The target is small ribosomal subunit protein bS6 from Pseudomonadota.

Target sequence: MNCYEHTFIAKQDLSESQNQKLIDKYENIINKNLGKVLKTEKWGLRNLAYKIKNNRKGFYFHIKFEGVGKTVEELEGAENIDEILLRFLTVKVKKHDLDINYFEKKDDYKP

Starting minibinder sequence: GLLEELLEFIKEIFEKGKKGKKEELAKEIREKQSPKFIKILKKALKKANEEGILSAKAAVNLFIFLFSIPENQ

Predicted structure:
């Protein structure tokens, strides 16, 4: 089992119920493909740096999960064909830090 | 190729501390936002993370920076 962080951005015009269905969809894919979701965060509607698929804003989501390479393949495979998604990224971590706040002071410039 | 160029940008930002390179990368993404370019950029971020150049926190922060910075001024 490996630890992963997955960040994704969805279209601006989703209702709250559609946002929740999107989360449920991807959590289910993780859980059904040898993974375990530890924490899901909604980071809200945010301005994009440029238009993506004619959206000036997007809903940001972040999932901390455990799994294997197949878990990530299935997750990203589903996202690649999902018209609701604008961008996504999965990175591997050594262990999860559930207290990270990505929208506080930037201290990631240290080597 | 493009993957190696993007890896070099990441190394310059995080190994060599060239913070101005983040803005250059953001400008290139804005100008070259093809699906292929984005796919290779994501591959570069993952590879840099795997090689220890880029922590997961730094990779997520860079992803946020590249796509959520306020539009052109």
């Amino acid at each position: 089992m490996n630890c992963y962080e997955h960040t994704f951005i969805a279209k601006q015009d989703l209702s709250e119920s559609q946002n929740q269905k999107l989360i449920d969809k991807y959590e289910n894919i993780i859980n059904k493909n040898l993974g375990k979701v530890l924490k899901t965060e909604k980071w809200g509607l945010r301005n994009l740096a440029y238009k993506i698929k004619n959206n000036r804003k997007g809903f940001y989501f972040h999932i901390k999960f455990e799994g294997v390479g197949k878990t990530v393949e299935e997750l990203e495979g589903a996202e690649n064909i999902d018209e609701i998604l604008l961008r996504f990224l999965t990175v591997k971590v050594k262990k999860h830090d559930l207290d990270i706040n990505y929208f506080e002071k930037k201290d990631d410039y240290k080597p | 190729g493009l993957l190696e160029e993007l890896l070099e940008f990441i190394k310059e930002i995080f190994e060599k501390g060239k913070k101005g390179k983040k803005e250059e990368l953001a400008k290139e993404i804005r100008e070259k936002q093809s699906p292929k370019f984005i796919k290779i950029l994501k591959k570069a971020l993952k590879k840099a993370n795997e090689e220890g150049i880029l922590s997961a926190k730094a990779a997520v922060n860079l992803f946020i920076f590249l796509f959520s910075i306020p539009e052109n001024q």

All structures and outcomes here were computed, so each verdict reflects a predicted interface rather than a laboratory measurement.

## Round 1: Position 33

The binder substitution Q33→T was predicted to be neutral. Q33 sat in a loop and rested against target Y50, and threonine kept that contact. The shorter polar side chain seemed to serve about as well as glutamine, and the starting sequence remained the working design.

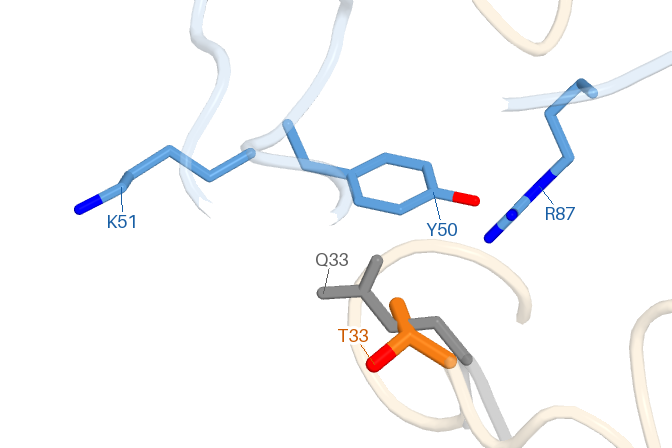
Q33→T with target Y50, K51 and R87, showing the old side chain in gray, the new one in orange and the target's residues in blue. The close-ups each come from a single predicted structure, whose polar contacts are dashed; the discussion ignores those that don't recur across predictions.

## Round 2: Positions 65 and 69

With F65→Y/I69→K, predicted binding was improved. Position 65, in the binder's helix 4, made no steady target contact as either residue. In the following loop, I69 had only grazed target L48 and A49, whereas K69 lay against target N47 and formed a backbone-to-backbone hydrogen bond with it.

Because that bond used main-chain atoms, lysine may have helped through the way the loop settled more than through its charge. Neither substitution was tested alone, however, so the gain belonged to the pair. Both entered the working design.

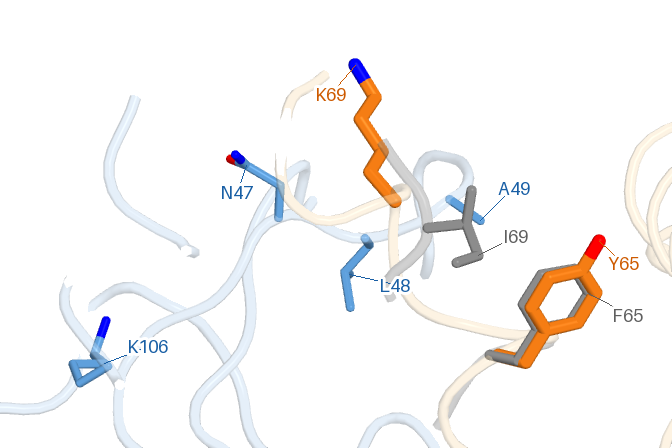
F65→Y/I69→K with target N47, L48, A49 and K106.

## Round 3: Position 68

S68→Q was predicted to be deleterious. This loop serine had hydrogen-bonded to target Y60. Glutamine bonded to Y60 through the backbone and reached target R46, while the neighbouring binder residue F67 lost its own backbone hydrogen bond to Y60. The longer side chain may have shifted the loop as it found room. Serine was retained.

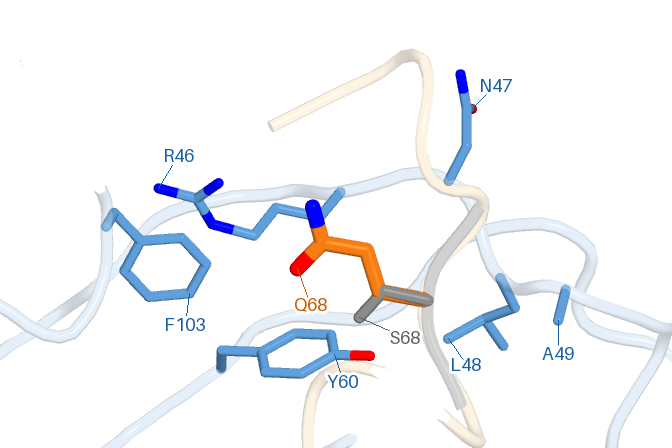
S68→Q with target R46, Y60, F103 and nearby residues.

## Round 4: Positions 68 and 69

S68→A/K69→I greatly reduced predicted binding. Alanine, which lacks serine's hydroxyl, still touched target Y60 and made a backbone hydrogen bond to it, but binder F67 lost its bond to Y60. The restored isoleucine at 69 leaned on target A49 and gave up both the contact and the backbone bond with target N47.

Weaker anchoring of this stretch was a plausible cause, although the cost could not be divided between the substitutions. Neither was kept.

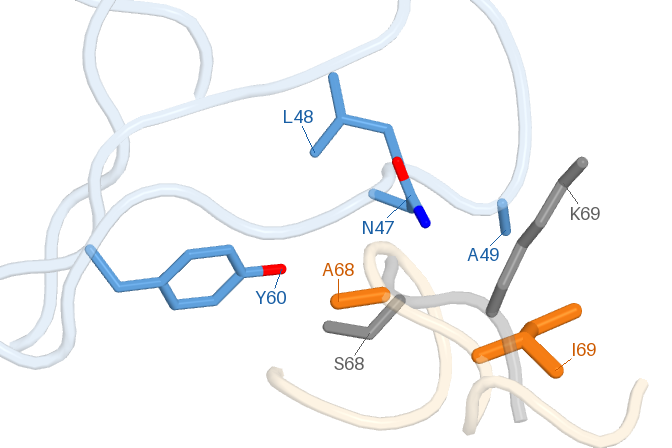
S68→A/K69→I with target N47, L48, A49 and Y60.

## Round 5: Position 33

Predicted binding was reduced by Q33→V. Valine met target Y50 as glutamine had, and binder A56 even gained a contact with target V91, so the contacts did not explain the loss. The comparison with threonine was more informative: the two have similar shapes, but valine carries a methyl in place of the hydroxyl. That suggested a preference for some polarity here, and Q33 stayed.

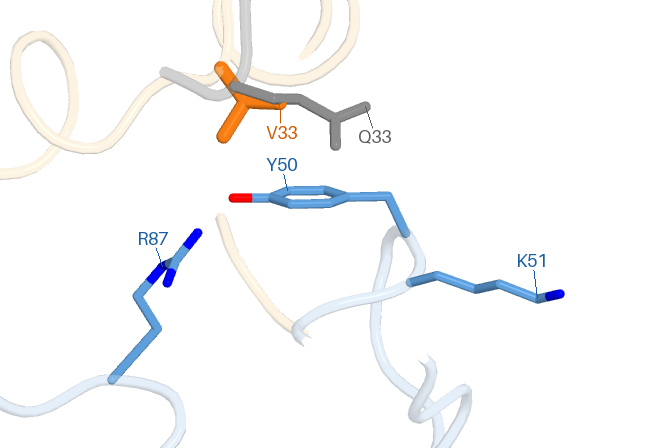
Q33→V beside target Y50, K51 and R87.

## Round 6: Position 64

I64→F was predicted to be strongly deleterious. From helix 4, isoleucine had nestled among the target aromatics W43, Y102 and F103. Phenylalanine kept F103 but exchanged W43 and Y102 for target R46 and Y60, and binder N61 also lost touch with Y102.

An aromatic patch does not necessarily welcome another ring. The larger, flat side chain probably could not occupy the space that suited isoleucine, and the substitution was dropped.

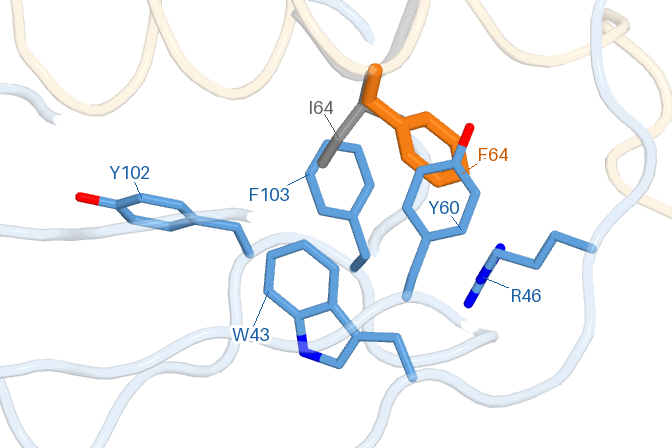
I64→F among target W43, R46, Y60, Y102 and F103.

## Round 7: Positions 42 and 69

The pair K42→E/K69→I sharply reduced predicted binding. In helix 3, K42 had hydrogen-bonded to the backbone of target F88 and lain along F88 and L89. Glutamate, whose carboxylate cannot donate such a bond, lost those contacts and formed a salt bridge with target R87.

This time I69 preserved the backbone bond to target N47 and touched N47, L48 and A49. Elsewhere, binder N49 and A56 gained contact with target V91, while binder S68 lost its hydrogen bond to target Y60. The new contacts apparently did not make up for the old, but neither substitution could be blamed alone. Both lysines remained.

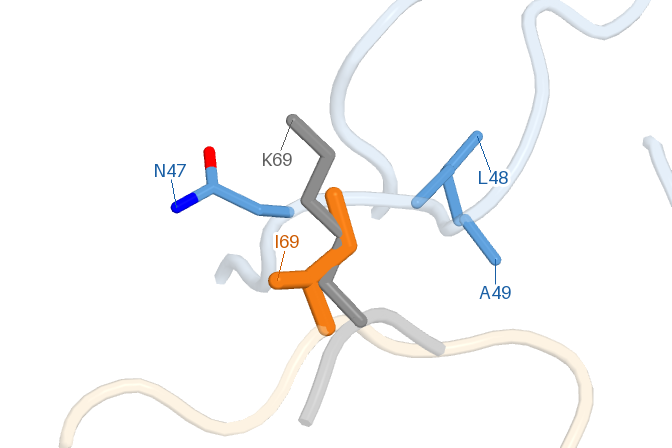
K69→I with target N47, L48 and A49.

## Round 8: Position 33

Q33→F was deleterious in the prediction. The ring maintained contact with target Y50, but R30, in the binder's helix 2, no longer reached that tyrosine. Phenylalanine may have displaced a useful neighbour. As with valine, a nonpolar residue fared worse here than glutamine or threonine, and the working design kept Q33.

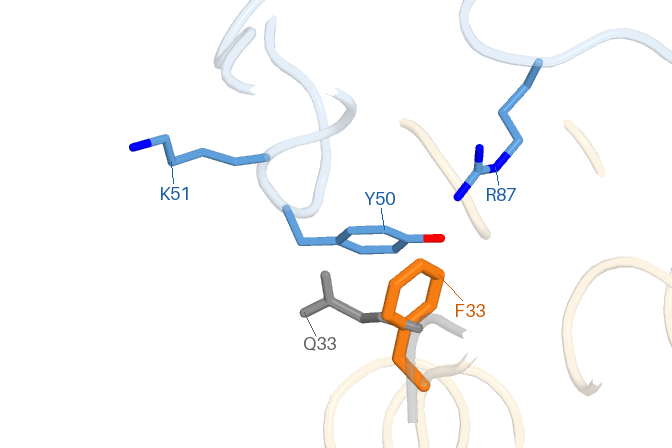
Q33→F beside target Y50, K51 and R87.

## Round 9: Position 67

After F67→W, predicted binding was reduced. F67, at the end of helix 4, had rested against target Y50 and R87 while its backbone hydrogen-bonded to target A49 and Y60. Tryptophan kept all of these except the Y60 bond, and added contact with target I9 and a hydrogen bond to Y50.

Farther back along the helix, binder K57 lost contact with target Y102. Accommodating the bulkier indole may therefore have moved the helix enough to outweigh the local gains. F67 was kept.

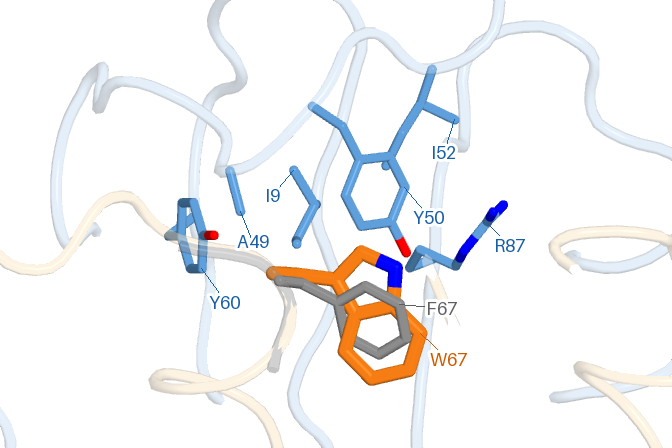
F67→W with target I9, A49, Y50, I52, Y60 and R87.

## Round 10: Position 35

P35→E was predicted to be beneficial. Proline, in helix 3, had made no steady contact with the target, whereas glutamate formed a salt bridge with target R87. Charge pairing was the likely source of the gain, although replacing proline could also have affected the helix.

E42 had reached the same arginine in round 7, but at the expense of existing contacts, and position 35 had none to sacrifice. E35 joined Y65 and K69 in the working design.

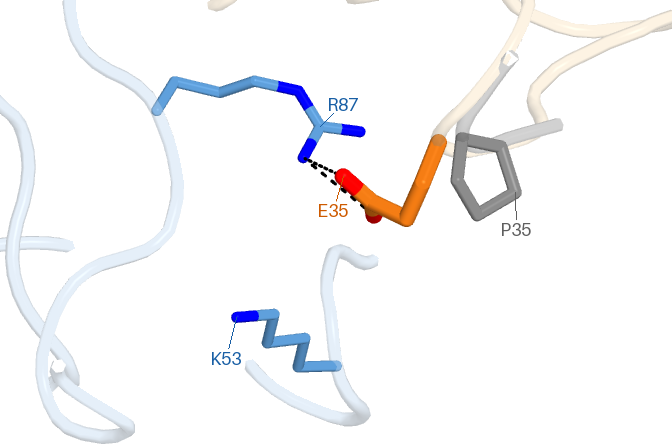
P35→E with target K53 and R87.

## Round 11: Position 61

N61→L reduced predicted binding. Both asparagine and leucine at this helix 4 position lay against target Y102, so the contacts offered no clear explanation. The polar amide may have suited the surroundings better than a hydrocarbon of similar size. The substitution was not carried forward.

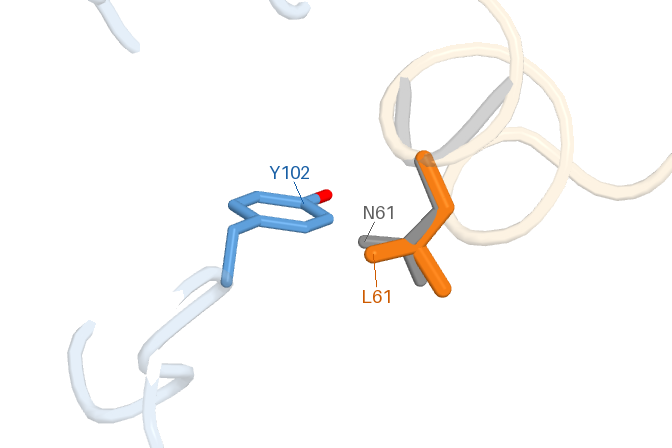
N61→L beside target Y102.

## Round 12: Position 68

For S68→I, the predicted effect was strongly deleterious. In the working design that now carried E35, S68 only brushed target N47, L48, A49 and Y60, without its earlier steady hydrogen bond. Isoleucine pressed against target R46, Y60 and F103.

Light contact can look like an invitation to fill space, but a bulky side chain branched close to the backbone may have crowded the site or constrained the loop. Serine stayed.

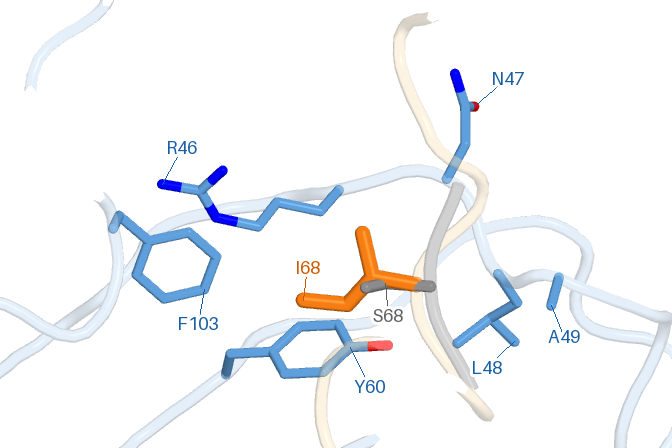
S68→I with target R46, N47, L48, A49, Y60 and F103.

## Round 13: Positions 40 and 68

Predicted binding was reduced with I40→T/S68→Q. Position 40, in helix 3, had no steady target contact before or after. Q68 traded serine's light contacts for one with target R46, and binder F67 again lost its backbone hydrogen bond to target Y60. The resemblance to round 3 pointed toward glutamine, though an effect of T40 within the binder could not be excluded. Neither was adopted.

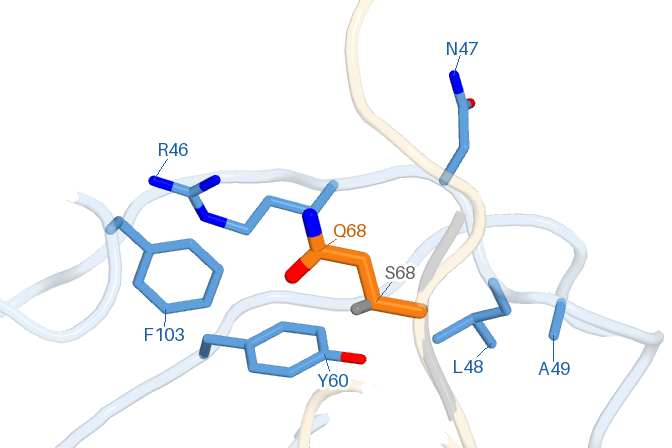
S68→Q with target R46, Y60 and surrounding residues.

## Round 14: Position 68

On its own, S68→Q was predicted to be deleterious in the E35 background too. Where serine had made only glancing contacts, glutamine reached target R46 and formed a backbone hydrogen bond to target Y60.

Thus T40 was not needed for a loss. Binder F67 also kept its bond to Y60 this time, so breaking that bond could not be the whole explanation. A poor fit of the longer side chain remained plausible, and S68 was retained.

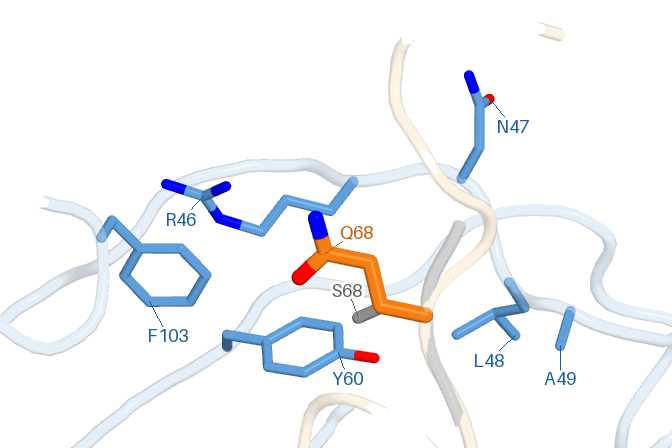
S68→Q among target R46, N47, L48, A49, Y60 and F103.

## Round 15: Position 64

I64→V lowered predicted binding. Valine, one carbon smaller, kept target F103 and touched target Y60 but lost W43 and Y102. Binder V60 picked up contact with target W43, while binder N61 parted from target Y102 and binder F67 lost its backbone bond to target Y60.

Both a larger and a smaller hydrophobic residue had now lost the same aromatic partners, suggesting a close match to isoleucine's shape. I64 stayed in place.

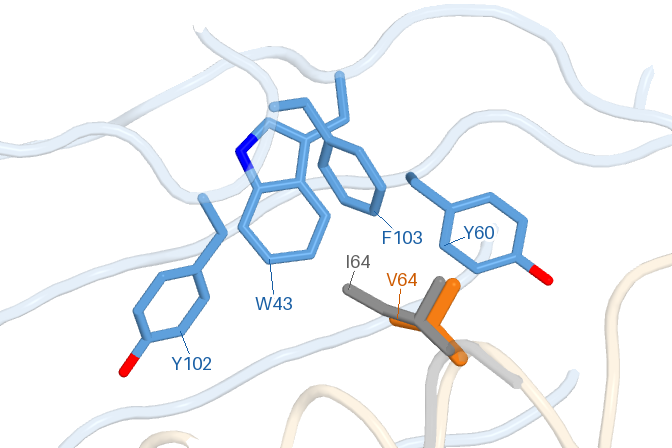
I64→V among target W43, Y60, Y102 and F103.

## Round 16: Positions 64 and 68

Together, I64→V/S68→Q were predicted to be strongly deleterious. V64 again touched target Y60 and F103 instead of the full W43, Y102 and F103 patch, and Q68 again extended to target R46. Each substitution had been unfavorable alone and the pair was worse, consistent with their costs accumulating. The working design was left as it was.

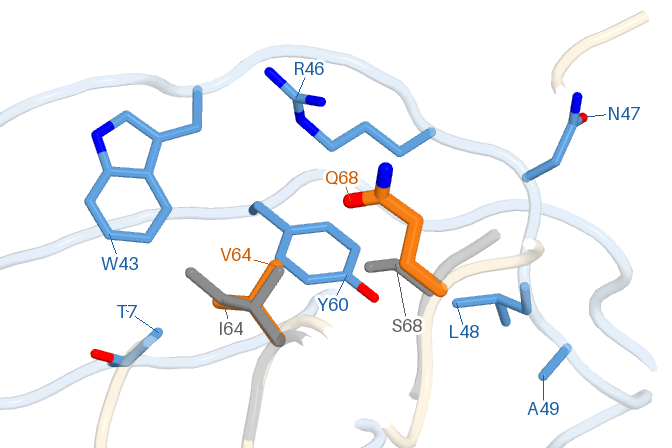
I64→V/S68→Q with target residues including W43, R46 and Y60.

## Round 17: Position 68

With S68→M, predicted binding was reduced. Methionine replaced serine's light contacts with firmer ones against target R46, Y60 and F103, plus a backbone hydrogen bond to Y60. Its flexible, unbranched chain may explain why it cost less than isoleucine, but the added bulk still appeared unwelcome. It was not kept.

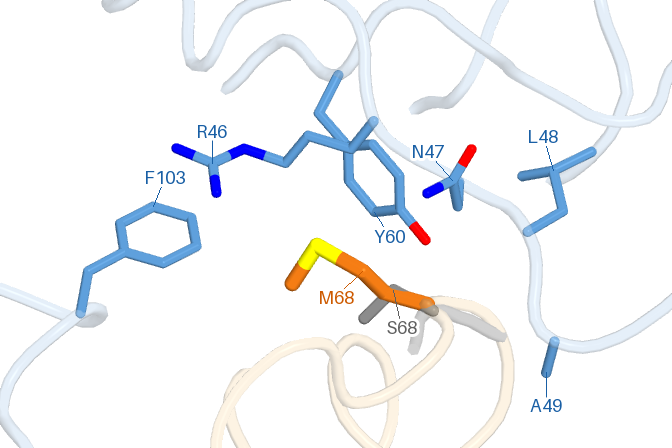
S68→M with target R46, Y60, F103 and nearby residues.

## The resulting design

The best design overall was the working design from round 10, carrying P35→E/F65→Y/I69→K. Its predicted binding was greatly improved over the start, and its interface was modelled with confidence.

Final sequence: GLLEELLEFIKEIFEKGKKGKKEELAKEIREKQSEKFIKILKKALKKANEEGILSAKAAVNLFIYLFSKPENQ

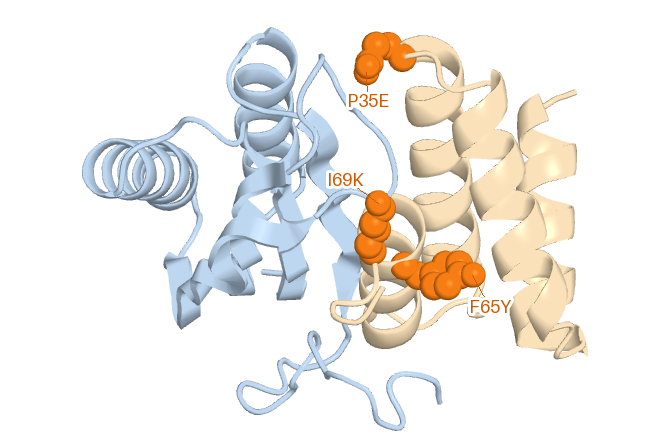
The whole final complex, with the target in pale blue, the binder in pale orange and the side chains that differ from the start as orange spheres.

## What the predictions favor

Helix 4 of the binder carried the hydrophobic centre of the modelled interface. F63 lay across target T7, I9, R87, F88 and L89, V60 met target H62 and Y102, and A56 met target V93. From helix 3, I38 and L45 touched target R87 and L89, K46 paired with target E76, and N49 hydrogen-bonded to the backbone of target K92. I29 and R30 of helix 2 rested on target Y50. These positions were never varied, so their preferences remain untested.

Among the tested positions, the predictions favor isoleucine at 64 against target W43, Y102 and F103, and phenylalanine over tryptophan at 67. They favor glutamate at 35 opposite target R87, glutamine or threonine at 33, and asparagine over leucine at 61. Lysine at 42, bonded to the target's F88 backbone, and the Y65/K69 pair, with K69 bonded to target N47, are also favored, although that evidence came only from combined substitutions.

At 68 they favor a small serine: every larger residue tried reached target R46 and reduced predicted binding, while alanine was tested only in an unfavorable pair. The changes to avoid are added bulk at 67 or 68, a different size at 64, nonpolar residues at 33 or 61, and new contacts that come at the cost of existing backbone hydrogen bonds.